Design review of an antibody Fv against a Thermoprotei PqqD family protein

Target, a PqqD family protein from Thermoprotei: MISHDMKPLRQGEHVGMEGENYIVALSEEEAYALNPAAYYIWTLCDGVRTVNDIISKVASDLKLEVSEVESPVETIIEALFQAKLVTMGETGEEQRNIETESPDVESEEES

Starting Fv: VH: QVQLVQSGAEVKKPGSSVKVSCKASGGSFSDYSYHWVRQAPGQGLEWIGRIVLLFDITNYNQKFKGRATITADKSTSTAYMELSSLRSEDTAVYYCARVAEFTSSLLGYWGQGTLVTVSS VL: QIQLTQSPSSLSASVGDRVTITCSASSSIKFLYWYQQKPGKAPKAWIYYASNLASGVPSRFSGSGSGTDYTLTISSLQPEDFATYYCQQSSSSYFTFGGGTKVEIK

The site combines a hydrophobic, largely helical patch (Pro36, Ala37, Tyr40, Ile41, Val58, Leu62, Pro72) with charged residues including Glu20, Asp61, Lys63, Glu65 and Glu68. CDR-H2 covers much of the patch, CDR-H1 reaches Glu20, CDR-H3 lies against Tyr40, Asp61 and Leu62, and CDR-L3 meets the loop from Lys63 to Glu65.

Binder residues carry H: or L: for the heavy or light chain, and target residues have no prefix. Numbering is sequential along each chain. Each variant is made from the template, the best design so far. All structures and binding effects here are computed, not measured.

The first variant changes L:Ser93 to Thr in CDR-L3, where the serine forms a backbone-to-backbone hydrogen bond with Lys63 and also bonds to Glu68. Predicted engagement of the target stays about the same, and the template stands. Threonine only brushes Lys63, Leu64, Glu65 and Glu68, which suggests that a small polar residue can serve here without those exact bonds.

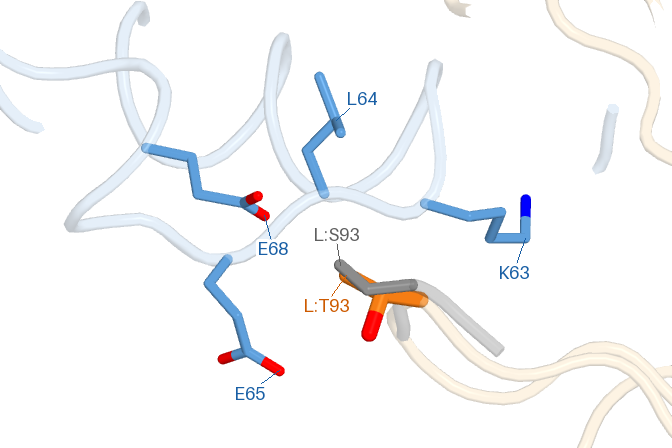
L:Ser93 to Thr, with the old side chain gray, the new one orange, and target Lys63, Leu64, Glu65 and Glu68 blue. Here and below, any dashes link polar atoms that lie close in one sampled model; the text goes by what most predictions agree on, which may be fewer bonds.

L:Ser92 to Leu replaces the neighboring serine, which hydrogen-bonds to Glu65. With this substitution the binder is expected to bind about as strongly, so the serine stays. Leucine makes only glancing contact with Lys63 and Glu65. The lost bond seems to be worth little, perhaps because water can satisfy the glutamate instead.

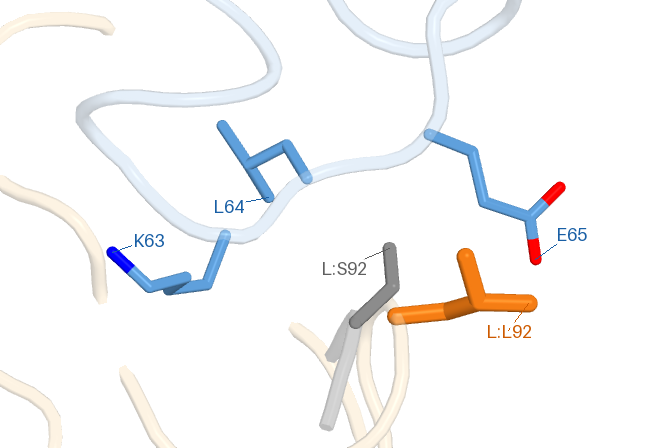
L:Ser92 to Leu, beside target Lys63, Leu64 and Glu65.

L:Ser91 to Gln lengthens a CDR-L3 residue that just reaches Lys63. Compared with the template, it is predicted to reduce affinity sharply. No reliable bound arrangement emerges, so contacts cannot explain the loss. One possibility is that glutamine lacks room and disturbs the loop.

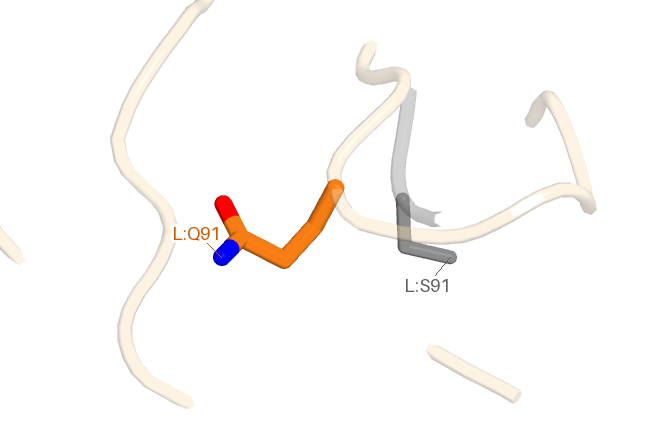
L:Ser91 to Gln, laid onto the template's pose, with no target residue near enough to draw.

H:Ser105 to Gly removes a CDR-H3 side chain that grazes Lys63. Modelled engagement strengthens, and this variant becomes the template. Glycine also only grazes Lys63, but H:Leu54 in CDR-H2 gains packing against Leu62. Glycine allows backbone angles that serine disfavors, so it may let the heavy chain settle more closely onto the patch.

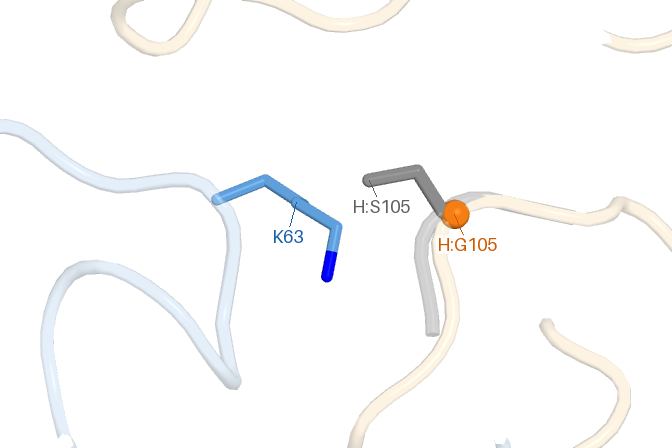
H:Ser105 to Gly near target Lys63, with the earlier binder laid onto the new pose.

L:Ser93 to Trp replaces a serine that, in this template, hydrogen-bonds to Glu68 and the backbone of Glu65. The edited binder is expected to bind far less strongly and is set aside. It cannot be placed on the target with confidence. Since threonine is tolerated, the bulk of the indole ring is a likelier cause than the missing bonds alone.

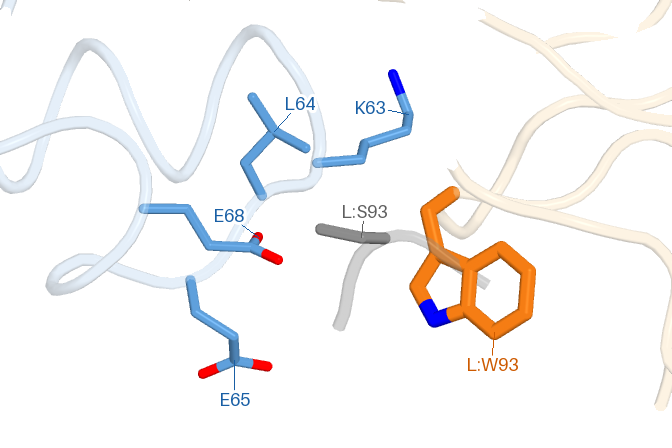
L:Ser93 to Trp, with target Lys63, Leu64, Glu65 and Glu68.

H:Thr103 to Ser removes a methyl group in CDR-H3. The threonine rests against Asp61 and hydrogen-bonds through its backbone to Lys63. The substitution is predicted to roughly preserve affinity, and the template is unchanged. Serine keeps the Asp61 contact without the Lys63 bond, while H:Phe102 picks up packing on Leu62. The methyl group appears dispensable.

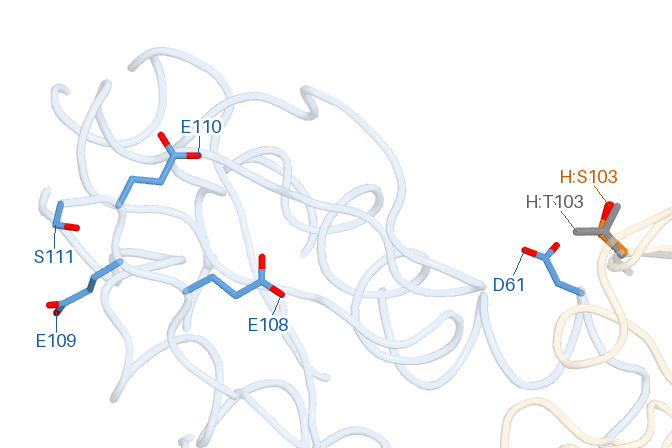
H:Thr103 to Ser, with target Asp61 and Glu108 through Ser111.

H:Thr103 to Val keeps the shape of that residue beside Asp61 and Lys63 but exchanges its hydroxyl for a methyl. Computed engagement falls steeply, and no dependable pose is found. Taken with the serine variant, this points to the hydroxyl, which may suit the acidic surroundings or help hold the loop's shape.

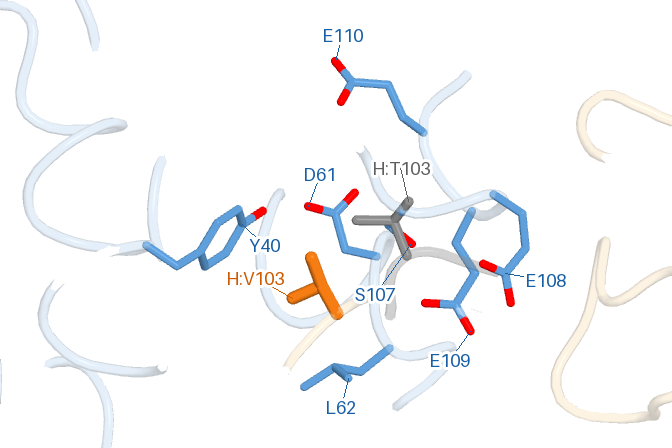
H:Thr103 to Val, among target Tyr40, Asp61, Leu62 and Ser107 through Glu110.

H:Leu54 to Tyr alters a CDR-H2 residue nestled against Pro36, Ala37, Tyr40 and Leu62. So edited, the binder is predicted to bind much more weakly, and leucine is retained. The variant's placement is too uncertain to assign contacts. A space that fits leucine probably cannot take a longer, rigid ring with a polar tip.

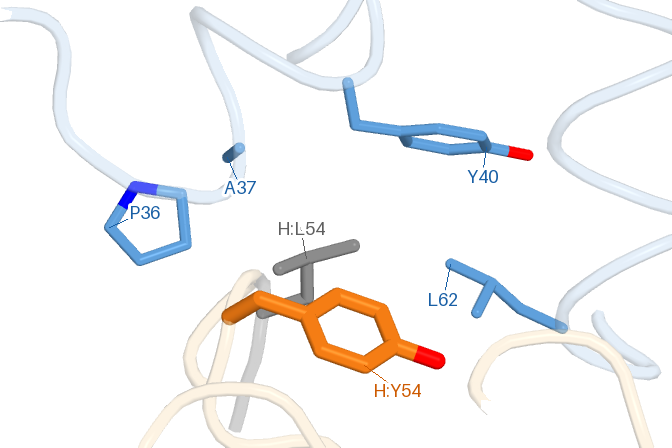
H:Leu54 to Tyr, laid onto the template's pose, with target Pro36, Ala37, Tyr40 and Leu62.

L:Ser93 to Ile puts a branched hydrocarbon where serine bonds to Glu68 and the Glu65 backbone. Relative to the template, this is predicted to lower affinity greatly, again without a trustworthy pose. Threonine is also branched, so branching alone is an unlikely cause. All three substitutions here fit a need for a small, polar side chain next to the glutamates.

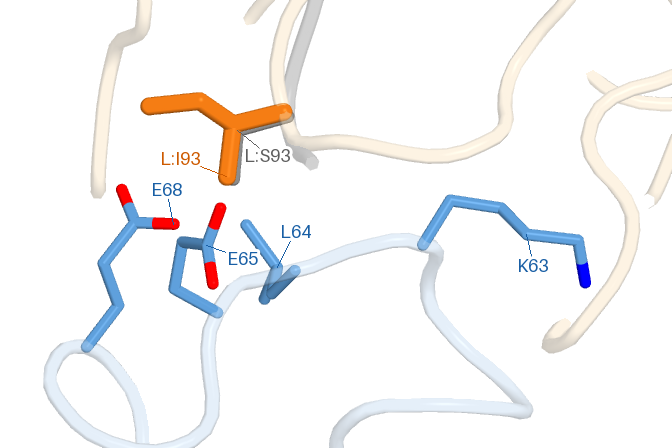
L:Ser93 to Ile, laid onto the template's pose, with target Lys63, Leu64, Glu65 and Glu68.

H:Asn59 to Tyr replaces a CDR-H2 residue that hydrogen-bonds to Glu68. Predicted engagement weakens severely, so asparagine stays. Tyrosine still bonds to Glu68 and adds packing against it and Leu64. Elsewhere, however, H:Ser28 loses its hydrogen bond to Glu20 and H:Leu54 loses contact with Leu62. The ring may be accommodated only at the expense of the wider fit.

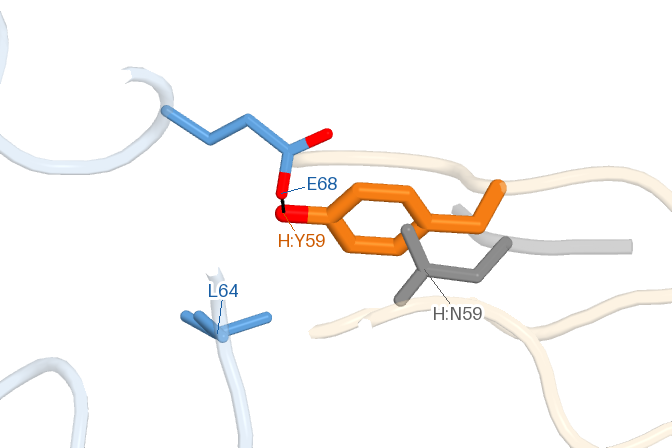
H:Asn59 to Tyr, beside target Leu64 and Glu68.

H:Phe55 to Gly removes the CDR-H2 ring that lies against Ala37, Ile41, Val58, Leu62 and Pro72. This binder is expected to bind less strongly and is not carried forward. Glycine scarcely reaches Glu68 and Pro72, and the pose shifts. H:Phe29 and H:Ser30 lose their backbone bonds to Glu20, H:Ser28 bonds to it through the backbone instead of the side chain, and H:Asp31 gains a bond to Asn35 and packing on Ala37. These new contacts apparently cannot replace the hydrophobic burial of the ring.

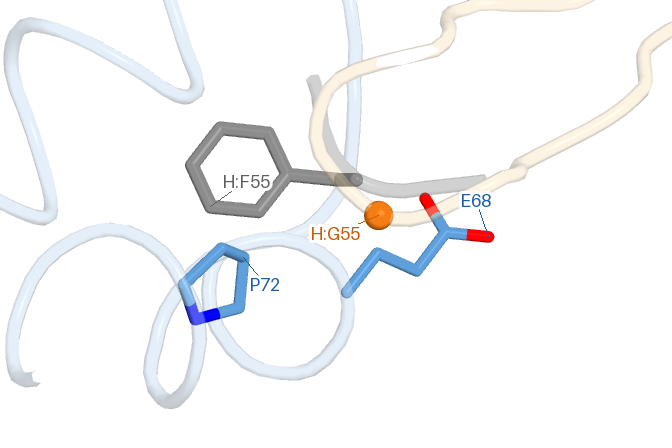
H:Phe55 to Gly near target Glu68 and Pro72, with the earlier binder laid onto the new pose.

L:Phe31 to Asn replaces a CDR-L1 ring that leans on Lys63. The substitution is predicted to enhance affinity, and it joins H:Gly105 in the template. Asparagine makes only slight contact with Lys63, so the contacts do not account for the gain. A smaller polar residue may simply be easier to accommodate beside the lysine's charge.

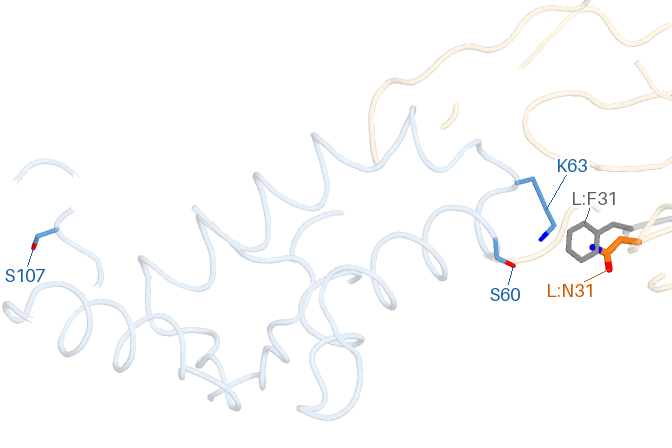
L:Phe31 to Asn, with target Ser60, Lys63 and Ser107.

L:Tyr33 to Phe takes the hydroxyl from a CDR-L1 residue in marginal contact with Lys63. Modelled engagement is essentially unchanged, and the template keeps tyrosine. Phenylalanine has no consistent target contact, suggesting that the hydroxyl contributes little.

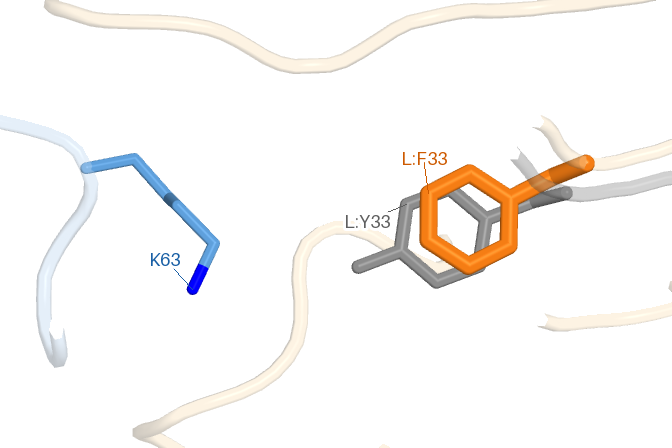
L:Tyr33 to Phe, near target Lys63.

H:Ser104 to Arg places a long, positive side chain in CDR-H3, where serine lightly touches Asp61. The resulting binder is expected to bind far more weakly, and serine remains. Arginine lies against Leu62 and forms no salt bridge with Asp61. H:Ser30 gains contact with Pro36, but H:Phe102 leaves Tyr40, and H:Thr103 loses both its Asp61 packing and its Lys63 bond. The added bulk probably dislodges these neighbors in the loop.

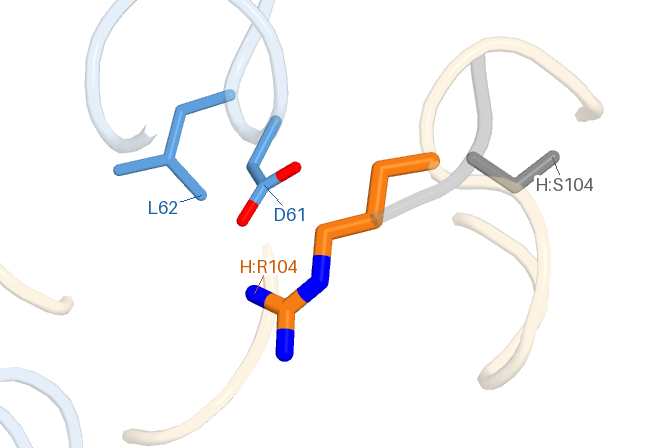
H:Ser104 to Arg, beside target Asp61 and Leu62.

H:Asp31 to Thr neutralizes a CDR-H1 residue that hydrogen-bonds to Tyr22. Compared with the template, it is predicted to raise affinity, and it is carried forward. Threonine gives up that bond and only skims Glu20 and Pro36. Meanwhile Glu110, in the target's C-terminal tail, gains packing from H:Ala100 and H:Leu106 and a hydrogen bond from H:Ser104. Removing a negative charge may ease repulsion from Glu20 and this acidic target generally, though any link to the tail contacts is indirect.

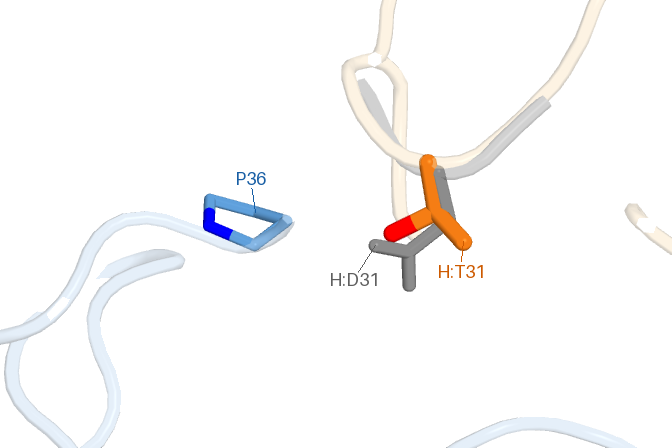
H:Asp31 to Thr near target Pro36, with the earlier binder laid onto the new pose.

The best design of the series combines H:Ser105 to Gly, L:Phe31 to Asn and H:Asp31 to Thr. It is predicted to bind far better than the starting Fv, and its interface is modelled with confidence.

Final Fv: VH: QVQLVQSGAEVKKPGSSVKVSCKASGGSFSTYSYHWVRQAPGQGLEWIGRIVLLFDITNYNQKFKGRATITADKSTSTAYMELSSLRSEDTAVYYCARVAEFTSGLLGYWGQGTLVTVSS VL: QIQLTQSPSSLSASVGDRVTITCSASSSIKNLYWYQQKPGKAPKAWIYYASNLASGVPSRFSGSGSGTDYTLTISSLQPEDFATYYCQQSSSSYFTFGGGTKVEIK

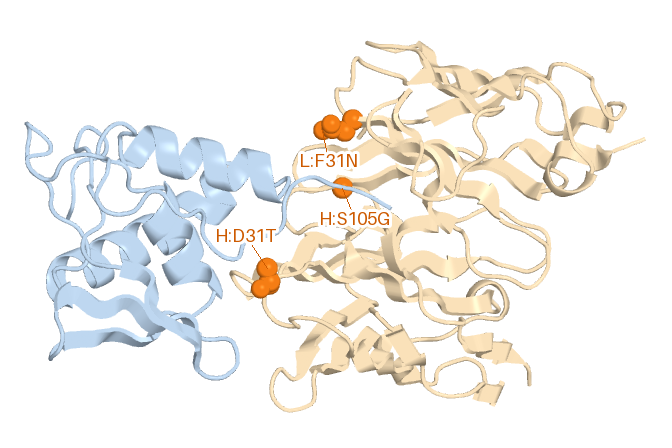
The final complex, with the target pale blue, the binder pale orange and the substituted residues as orange spheres.

The predictions favor a binder that covers the helical patch with hydrophobic CDR-H2 side chains, keeping the ring of H:Phe55 and the moderate size of H:Leu54. H:Val52 and H:Ile57 on Leu64, and H:Phe102 on Tyr40 and Leu62, extend this surface, though no variant tests them. Around it, H:Ser28 and H:Ser30 bond to Glu20, H:Arg50 to the backbone of Leu62 and Lys63, and H:Asn59 and L:Ser93 to Glu68. Serine or threonine suits both L:93 and H:103, while L:92 and L:33 tolerate the substitutions tried.

At the rim, the predictions favor compact, uncharged residues: glycine at H:105, asparagine at L:31 and threonine at H:31. None makes a substantial target contact itself, so a substitution is best judged across the whole interface. CDR-H3 and residues in and beside CDR-L2 also meet the acidic tail, but such a tail may be flexible, and those contacts deserve caution. The changes to avoid, by these predictions, are stripping the ring from H:55, placing hydrophobic side chains at L:93 or H:103, and adding bulk at L:91, H:54, H:59 or H:104, even where it brings extra local contact or a complementary charge.